# A two-helix minibinder against a clostridial chemotaxis protein

Our starting design is a 65-residue minibinder with two helices, both lying against a largely helical stretch of a methyl-accepting chemotaxis protein from Clostridium sp. The structures and binding effects here are all computed, not measured, and may be mistaken.

The target: METMYDKTSKGSEAVNHVSQIVMDMNSAVSEIGLIKNTINDISEQTNLLALNAAIESSRAGEAGRGFVVVSDAMKKVLNEMNRFNISSDS

The starting binder: SPPKIMKTLSLLKKIEKTQKEIKDLIKEVQKNTDFKKLEKLAKKIDKKVAKLRKLQKKYDKVQSQ

The binder's first helix runs along the target from Ile21 to Leu49, while its second follows the target's Glu62 to Phe84. Each step mutates the parent, meaning the best binder so far, and is judged against it.

## The hydrophobic middle

With threonine in place of Ile22, alanine in place of Val29 and tyrosine in place of Val49, the predicted association seems to deteriorate sharply. In the parent, these positions cover the target's Val77, Leu49 and Val70. The variant has no reliable pose, so we can only infer that shrinking two side chains and enlarging another spoils the fit.

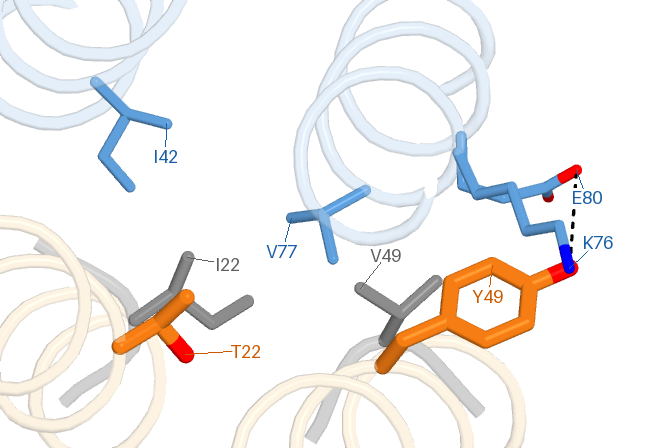
Binder Tyr49 and Thr22 near target Lys76, Val77 and Glu80, with old side chains gray, new ones orange and target residues blue. Dashes in these pictures mark polar contacts in a single prediction; the discussion ignores those that don't recur across predictions.

Next, phenylalanine in place of Asn32, tryptophan in place of Ile45 and isoleucine in place of Asp46: probable severe impairment. Asn32 only grazes the target's Phe67, but Ile45 rests on its Met74 and Asp46 pairs with its Lys76. Isoleucine cannot make that salt bridge, and tryptophan may crowd the methionine, though the variant's placement is uncertain.

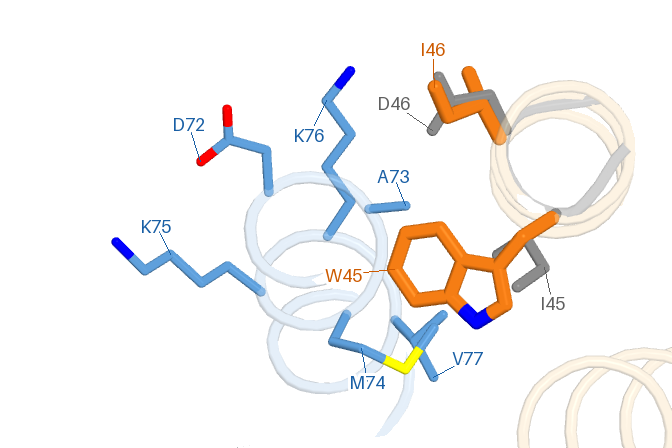
Binder Ile46 and Trp45, overlaid on the parent's pose, near target Met74 and Lys76.

The model says glutamine in place of Ile26, lysine in place of Asp46 and tyrosine in place of Asp60 greatly weaken the interface. No convincing pose emerges. Ile26 normally nestles among the target's Ile42, Gln45 and Met74, where an amide may be costly to bury. Lys46 would face another lysine, while Asp60 has no steady contact to lose.

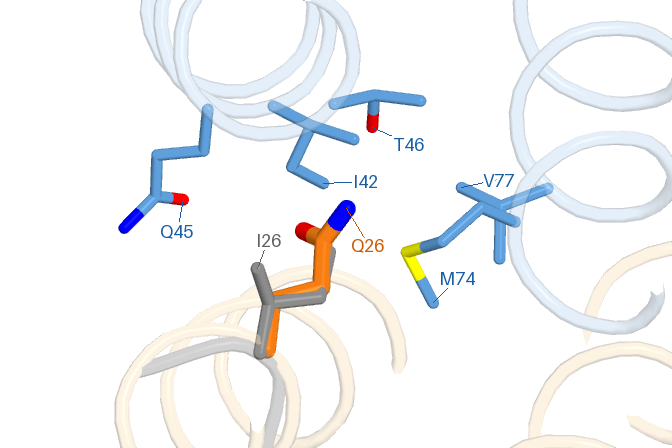
Binder Gln26, overlaid on the parent's pose, among target Ile42, Gln45 and Met74.

## The first helix and its neighbors

So here's the deal with phenylalanine in place of Ile5, tyrosine in place of Leu52 and threonine in place of Arg53: predicted binding is worse. The originals touch the target's Asp24 and Met25, Met81, and Glu80, respectively. The rings may fit poorly, and threonine lacks arginine's reach, but there is no trustworthy pose to check.

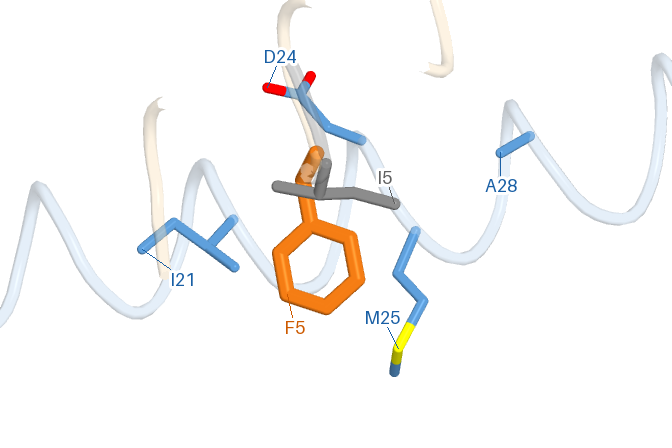
Binder Phe5 near target Ile21, Asp24 and Met25.

The computed effect of tryptophan in place of Leu12, phenylalanine in place of Ile22 and leucine in place of Val29 is a large reduction in binding. Leu12 fits against the target's Ala28, Glu31, Ile32 and Ile35. All three replacements are hydrophobic but bigger, and the model cannot settle the complex, suggesting limited room somewhere among them.

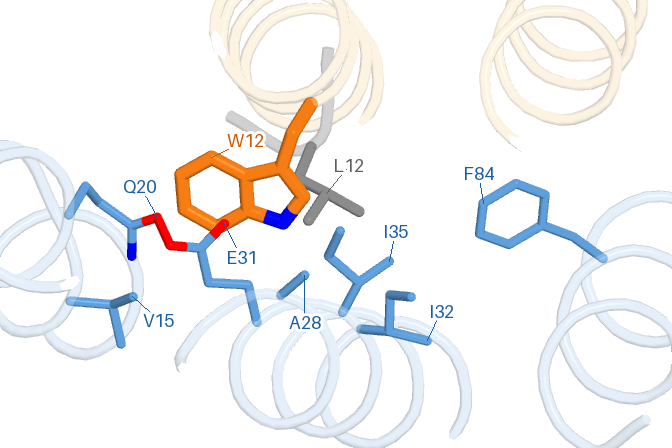
Binder Trp12 near target Ala28, Glu31, Ile32 and Ile35.

With alanine in place of Pro2, phenylalanine in place of Leu9 and glutamine in place of Ile26, the modelled association seems to fall off steeply. Pro2 meets the target's Ile21, and Leu9 its Ser27 and Ala28. The pose is again unresolved. Gln26 is a repeat suspect, though it never appears alone.

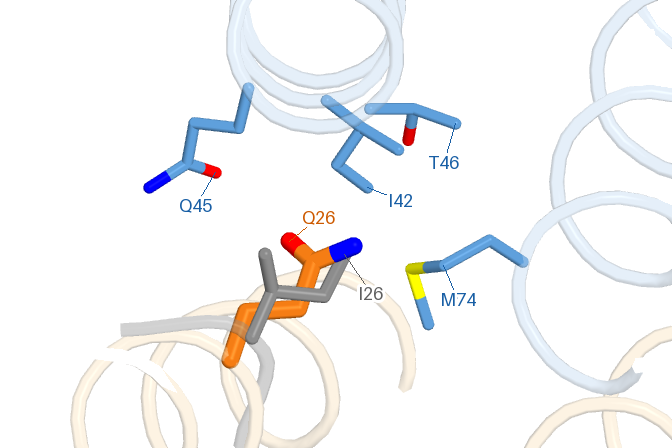
Binder Gln26, superposed on the parent's pose, beside target Ile42, Gln45, Thr46 and Met74.

Valine in place of Ile15, methionine in place of Ile22 and tryptophan in place of Ile45: probable major impairment. These isoleucines cover the target's Ile35, Phe84, Val77 and Met74. The replacements stay nonpolar yet yield no dependable pose, so shape probably matters too.

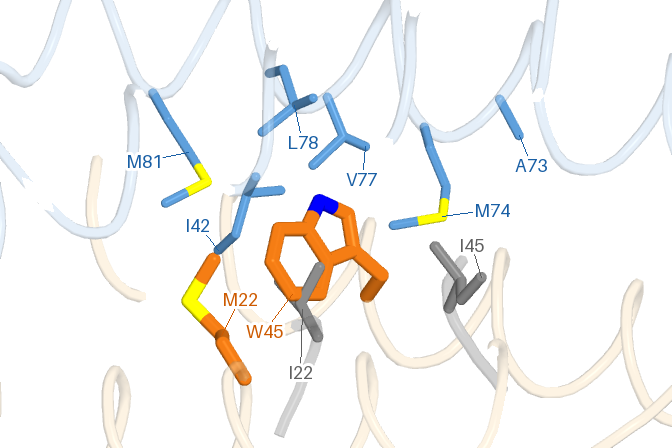
Binder Trp45 and Met22 near target Met74, Val77 and Met81.

The model says isoleucine in place of Pro2, threonine in place of Ile15 and aspartate in place of Glu16 weaken the interface drastically. The parent's Ile15 and Glu16 both lean on the target's Ile35. Shorter, more polar side chains may cover it poorly, and aspartate keeps the negative charge near the target's Glu31. The new contacts cannot be established.

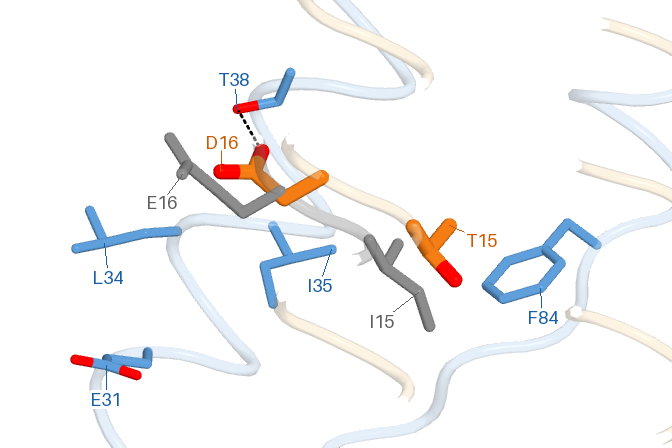
Binder Asp16 and Thr15 near target Glu31, Ile35 and Phe84.

Take arginine in place of Leu12, methionine in place of Gln30 and proline in place of Ala42: this variant is expected to bind far worse. Gln30 merely brushes the target's Gln45. Lacking a credible pose, we can suspect the other two: arginine brings charge to a mostly nonpolar patch, and proline may disrupt the helix where Ala42 meets the target's Val70.

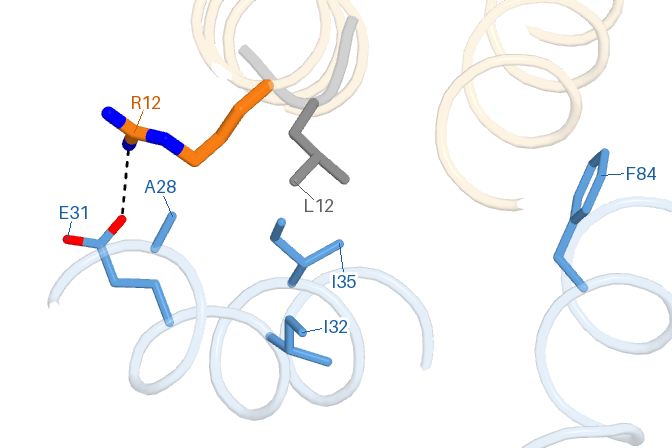
Binder Arg12 near target Glu31, Ile32 and Ile35.

The predicted effect of leucine in place of Ile5, isoleucine in place of Thr18 and methionine in place of Gln30 is a large improvement. The pose shifts. Leu5 keeps the target's Met25 and trades its Asp24 for its Val29, a better chemical match. Met30 reaches the target's Ala53, while Ile18 makes no steady contact. The binder's Thr8 gains the target's Ile32, and Leu9 moves from the target's Ser27 and Ala28 to its Glu31. Better nonpolar packing is a plausible cause, though no single mutation can take the credit. This becomes the parent.

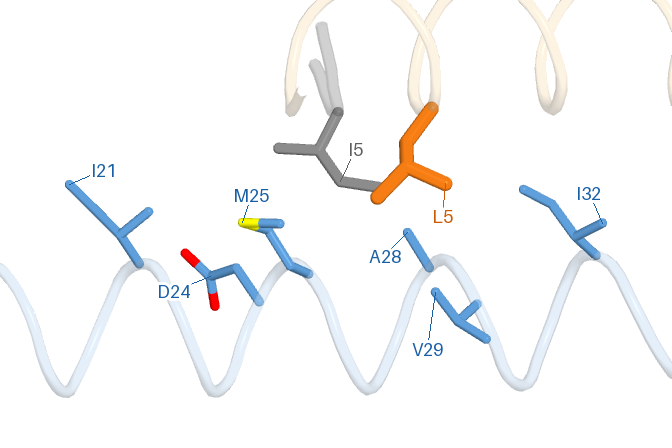
Binder Leu5 near target Met25, Val29 and Ile32.

## The charged edges and the flank of the first helix

With aspartate in place of Phe35, glutamate in place of Gln56 and aspartate in place of Lys57, the predicted association seems to improve. Position 35 gives up the target's Arg65 and hydrogen-bonds to the backbone of its Gly66. Glu56 keeps the target's Phe84, and both it and Asp57, previously out of contact, form salt bridges with the target's Arg83. These pairings may outweigh Glu56's nearness to the target's Glu80 and the loss of Met30's contact. All three mutations carry forward into the new parent.

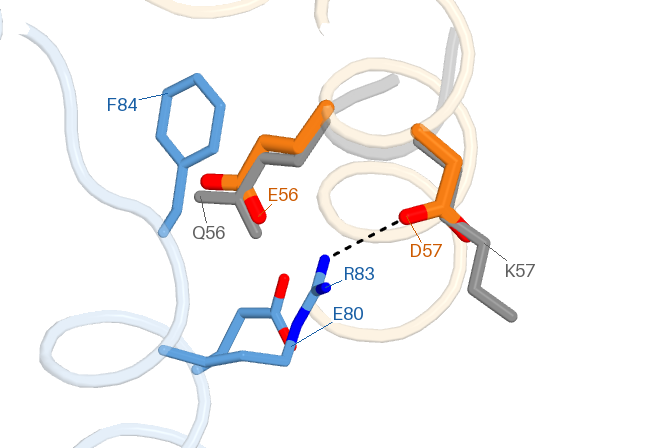
Binder Glu56 and Asp57 near target Glu80, Arg83 and Phe84.

Isoleucine in place of Lys20, glutamine in place of Leu38 and phenylalanine in place of Asp46: probably a wash. Position 20 still touches the target's Ile42, while Gln38 keeps its Val70 but loses its Gly66 and Phe67. Phe46 lies across the target's Asp72, Ala73 and Lys76, removing both a salt bridge and a repulsion, which may cancel. The parent stays.

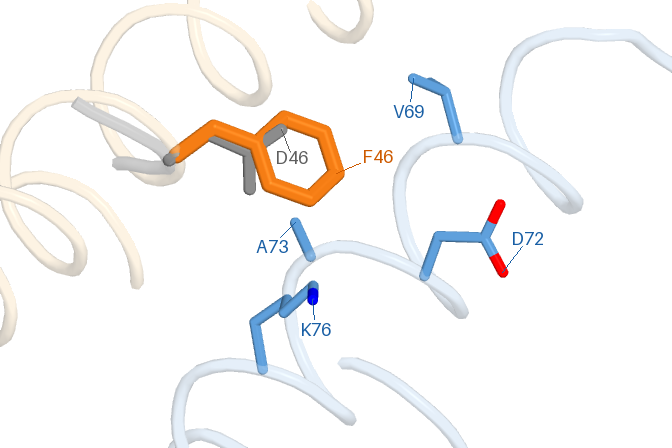
Binder Phe46 near target Asp72, Ala73 and Lys76.

The model says asparagine in place of Glu16, aspartate in place of Glu39 and phenylalanine in place of Ala42 weaken the interface substantially. Asn16 loses the target's Thr38, and the shorter Asp39 no longer pairs with its Arg65. Phe42 spreads from the target's Val69 onto its Val70 and Ala73, yet the binder's Val29 and Asp35 lose contacts. The ring may be wedging this end away.

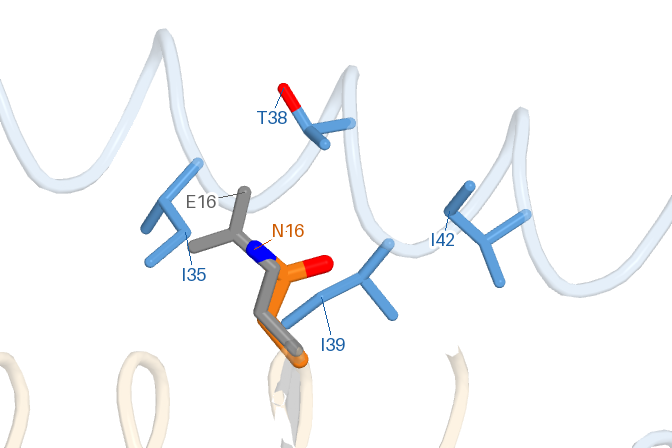
Binder Asn16 near target Ile35, Thr38 and Ile39.

Here's the deal with alanine in place of Glu16, glutamine in place of Lys20 and threonine in place of Asp46: predicted binding is about the same, so we keep the parent. Ala16 retains the target's Ile35 and Ile39, Gln20 only skims its Ile42, and Thr46 gives up the salt bridge to its Lys76. Since Ala16 also loses the target's Thr38, that loss probably doesn't explain the previous step.

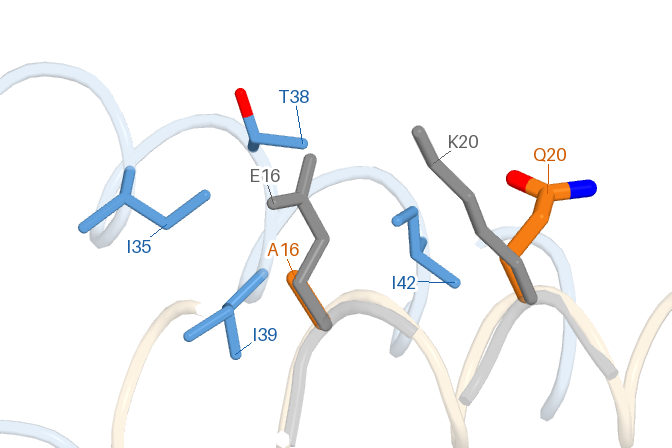
Binder Ala16 and Gln20 near target Ile35, Ile39 and Ile42.

The computed effect of glycine in place of Leu9, isoleucine in place of Glu39 and phenylalanine in place of Asp57 is a steep reduction in binding. Gly9 abandons the target's Glu31 and Ile32, and glycine tends to loosen helices. Ile39 touches the target's Val69, but its salt bridge to the target's Arg65 is gone, as is position 57's to Arg83. The pose shifts, returning the binder's tip toward the target's Ile21 and Asp24. Any of these losses could contribute.

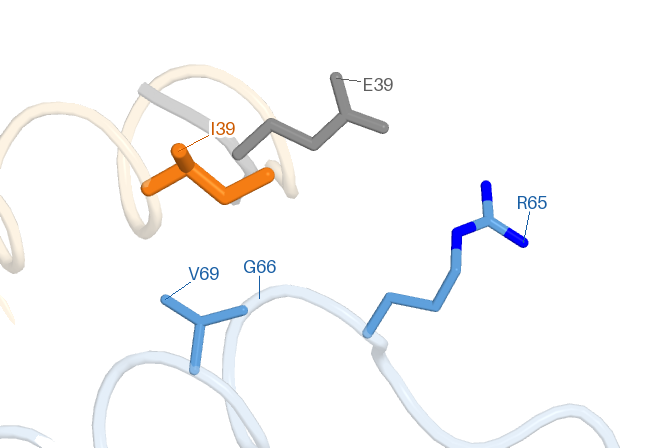
Binder Ile39 near target Arg65, Gly66 and Val69.

With leucine in place of Glu16, tyrosine in place of Lys20 and histidine in place of Leu38, the modelled association seems to hold, and the parent remains. Leu16 and Tyr20 keep their predecessors' contacts, suggesting that neither site needs a charge. His38 loses the target's Phe67, and the binder's Asp35 loses its hydrogen bond, at no evident net cost.

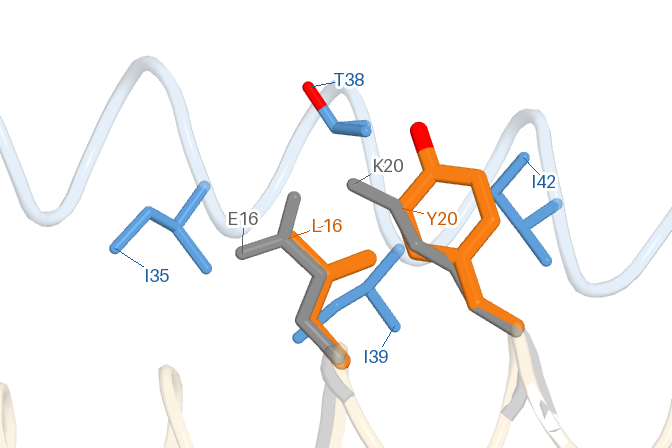
Binder Leu16 and Tyr20 near target Ile35, Thr38, Ile39 and Ile42.

Arginine in place of Gln19, isoleucine in place of Asp46 and tyrosine in place of Arg53: probable heavy impairment, with no reliable pose. Gln19 hydrogen-bonds to the target's Ser43 and rests on its Met81, while Arg53 pairs with its Glu80. Because position 46 tolerates other uncharged residues, the other two mutations are likelier causes.

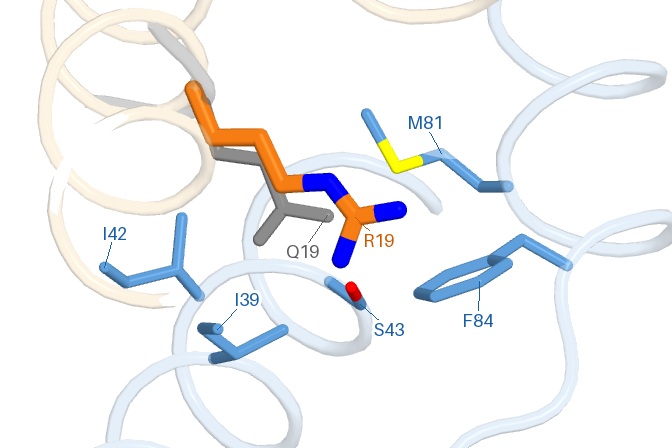
Binder Arg19, overlaid on the parent's pose, near target Ser43 and Met81.

## What this target wants

The best design carries Leu5, Ile18, Met30, Asp35, Glu56 and Asp57. It is predicted to bind far better than the start, with a confidently modelled interface.

Its sequence: SPPKLMKTLSLLKKIEKIQKEIKDLIKEVMKNTDDKKLEKLAKKIDKKVAKLRKLEDKYDKVQSQ

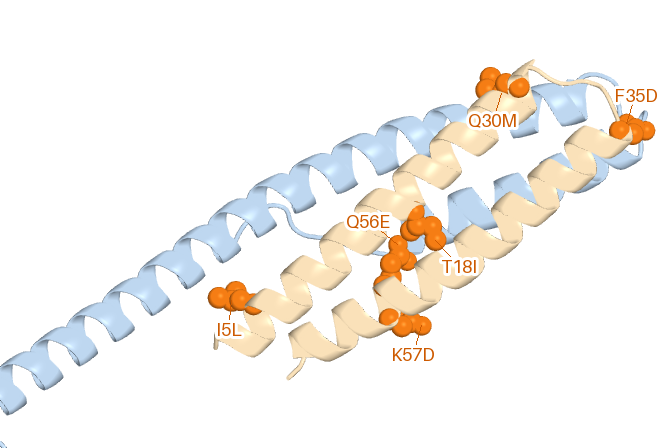
The final complex, target pale blue and binder pale orange, with side chains that differ from the start as orange spheres.

The predictions favor a stripe of medium-sized aliphatic side chains. Binder Leu5, Leu9, Leu12 and Ile15 cover the target from Met25 to Ile39, while binder Ile22, Ile26, Val29, Ile45 and Val49 cover the target's Leu49, Val70, Met74 and Val77. Binder position 42 seems best kept small.

Around that stripe, they favor matched polar partners: binder Gln19 for target Ser43, binder Glu39 for target Arg65, binder Arg53 for target Glu80, and acids at binder 56 and 57 for target Arg83. Binder positions 16, 20, 38 and 46 accept several substitutions.

They disfavor large rings, polar groups or charges within the stripe, and proline or glycine mid-helix. Because the mutations always come in groups, each of these preferences remains an inference.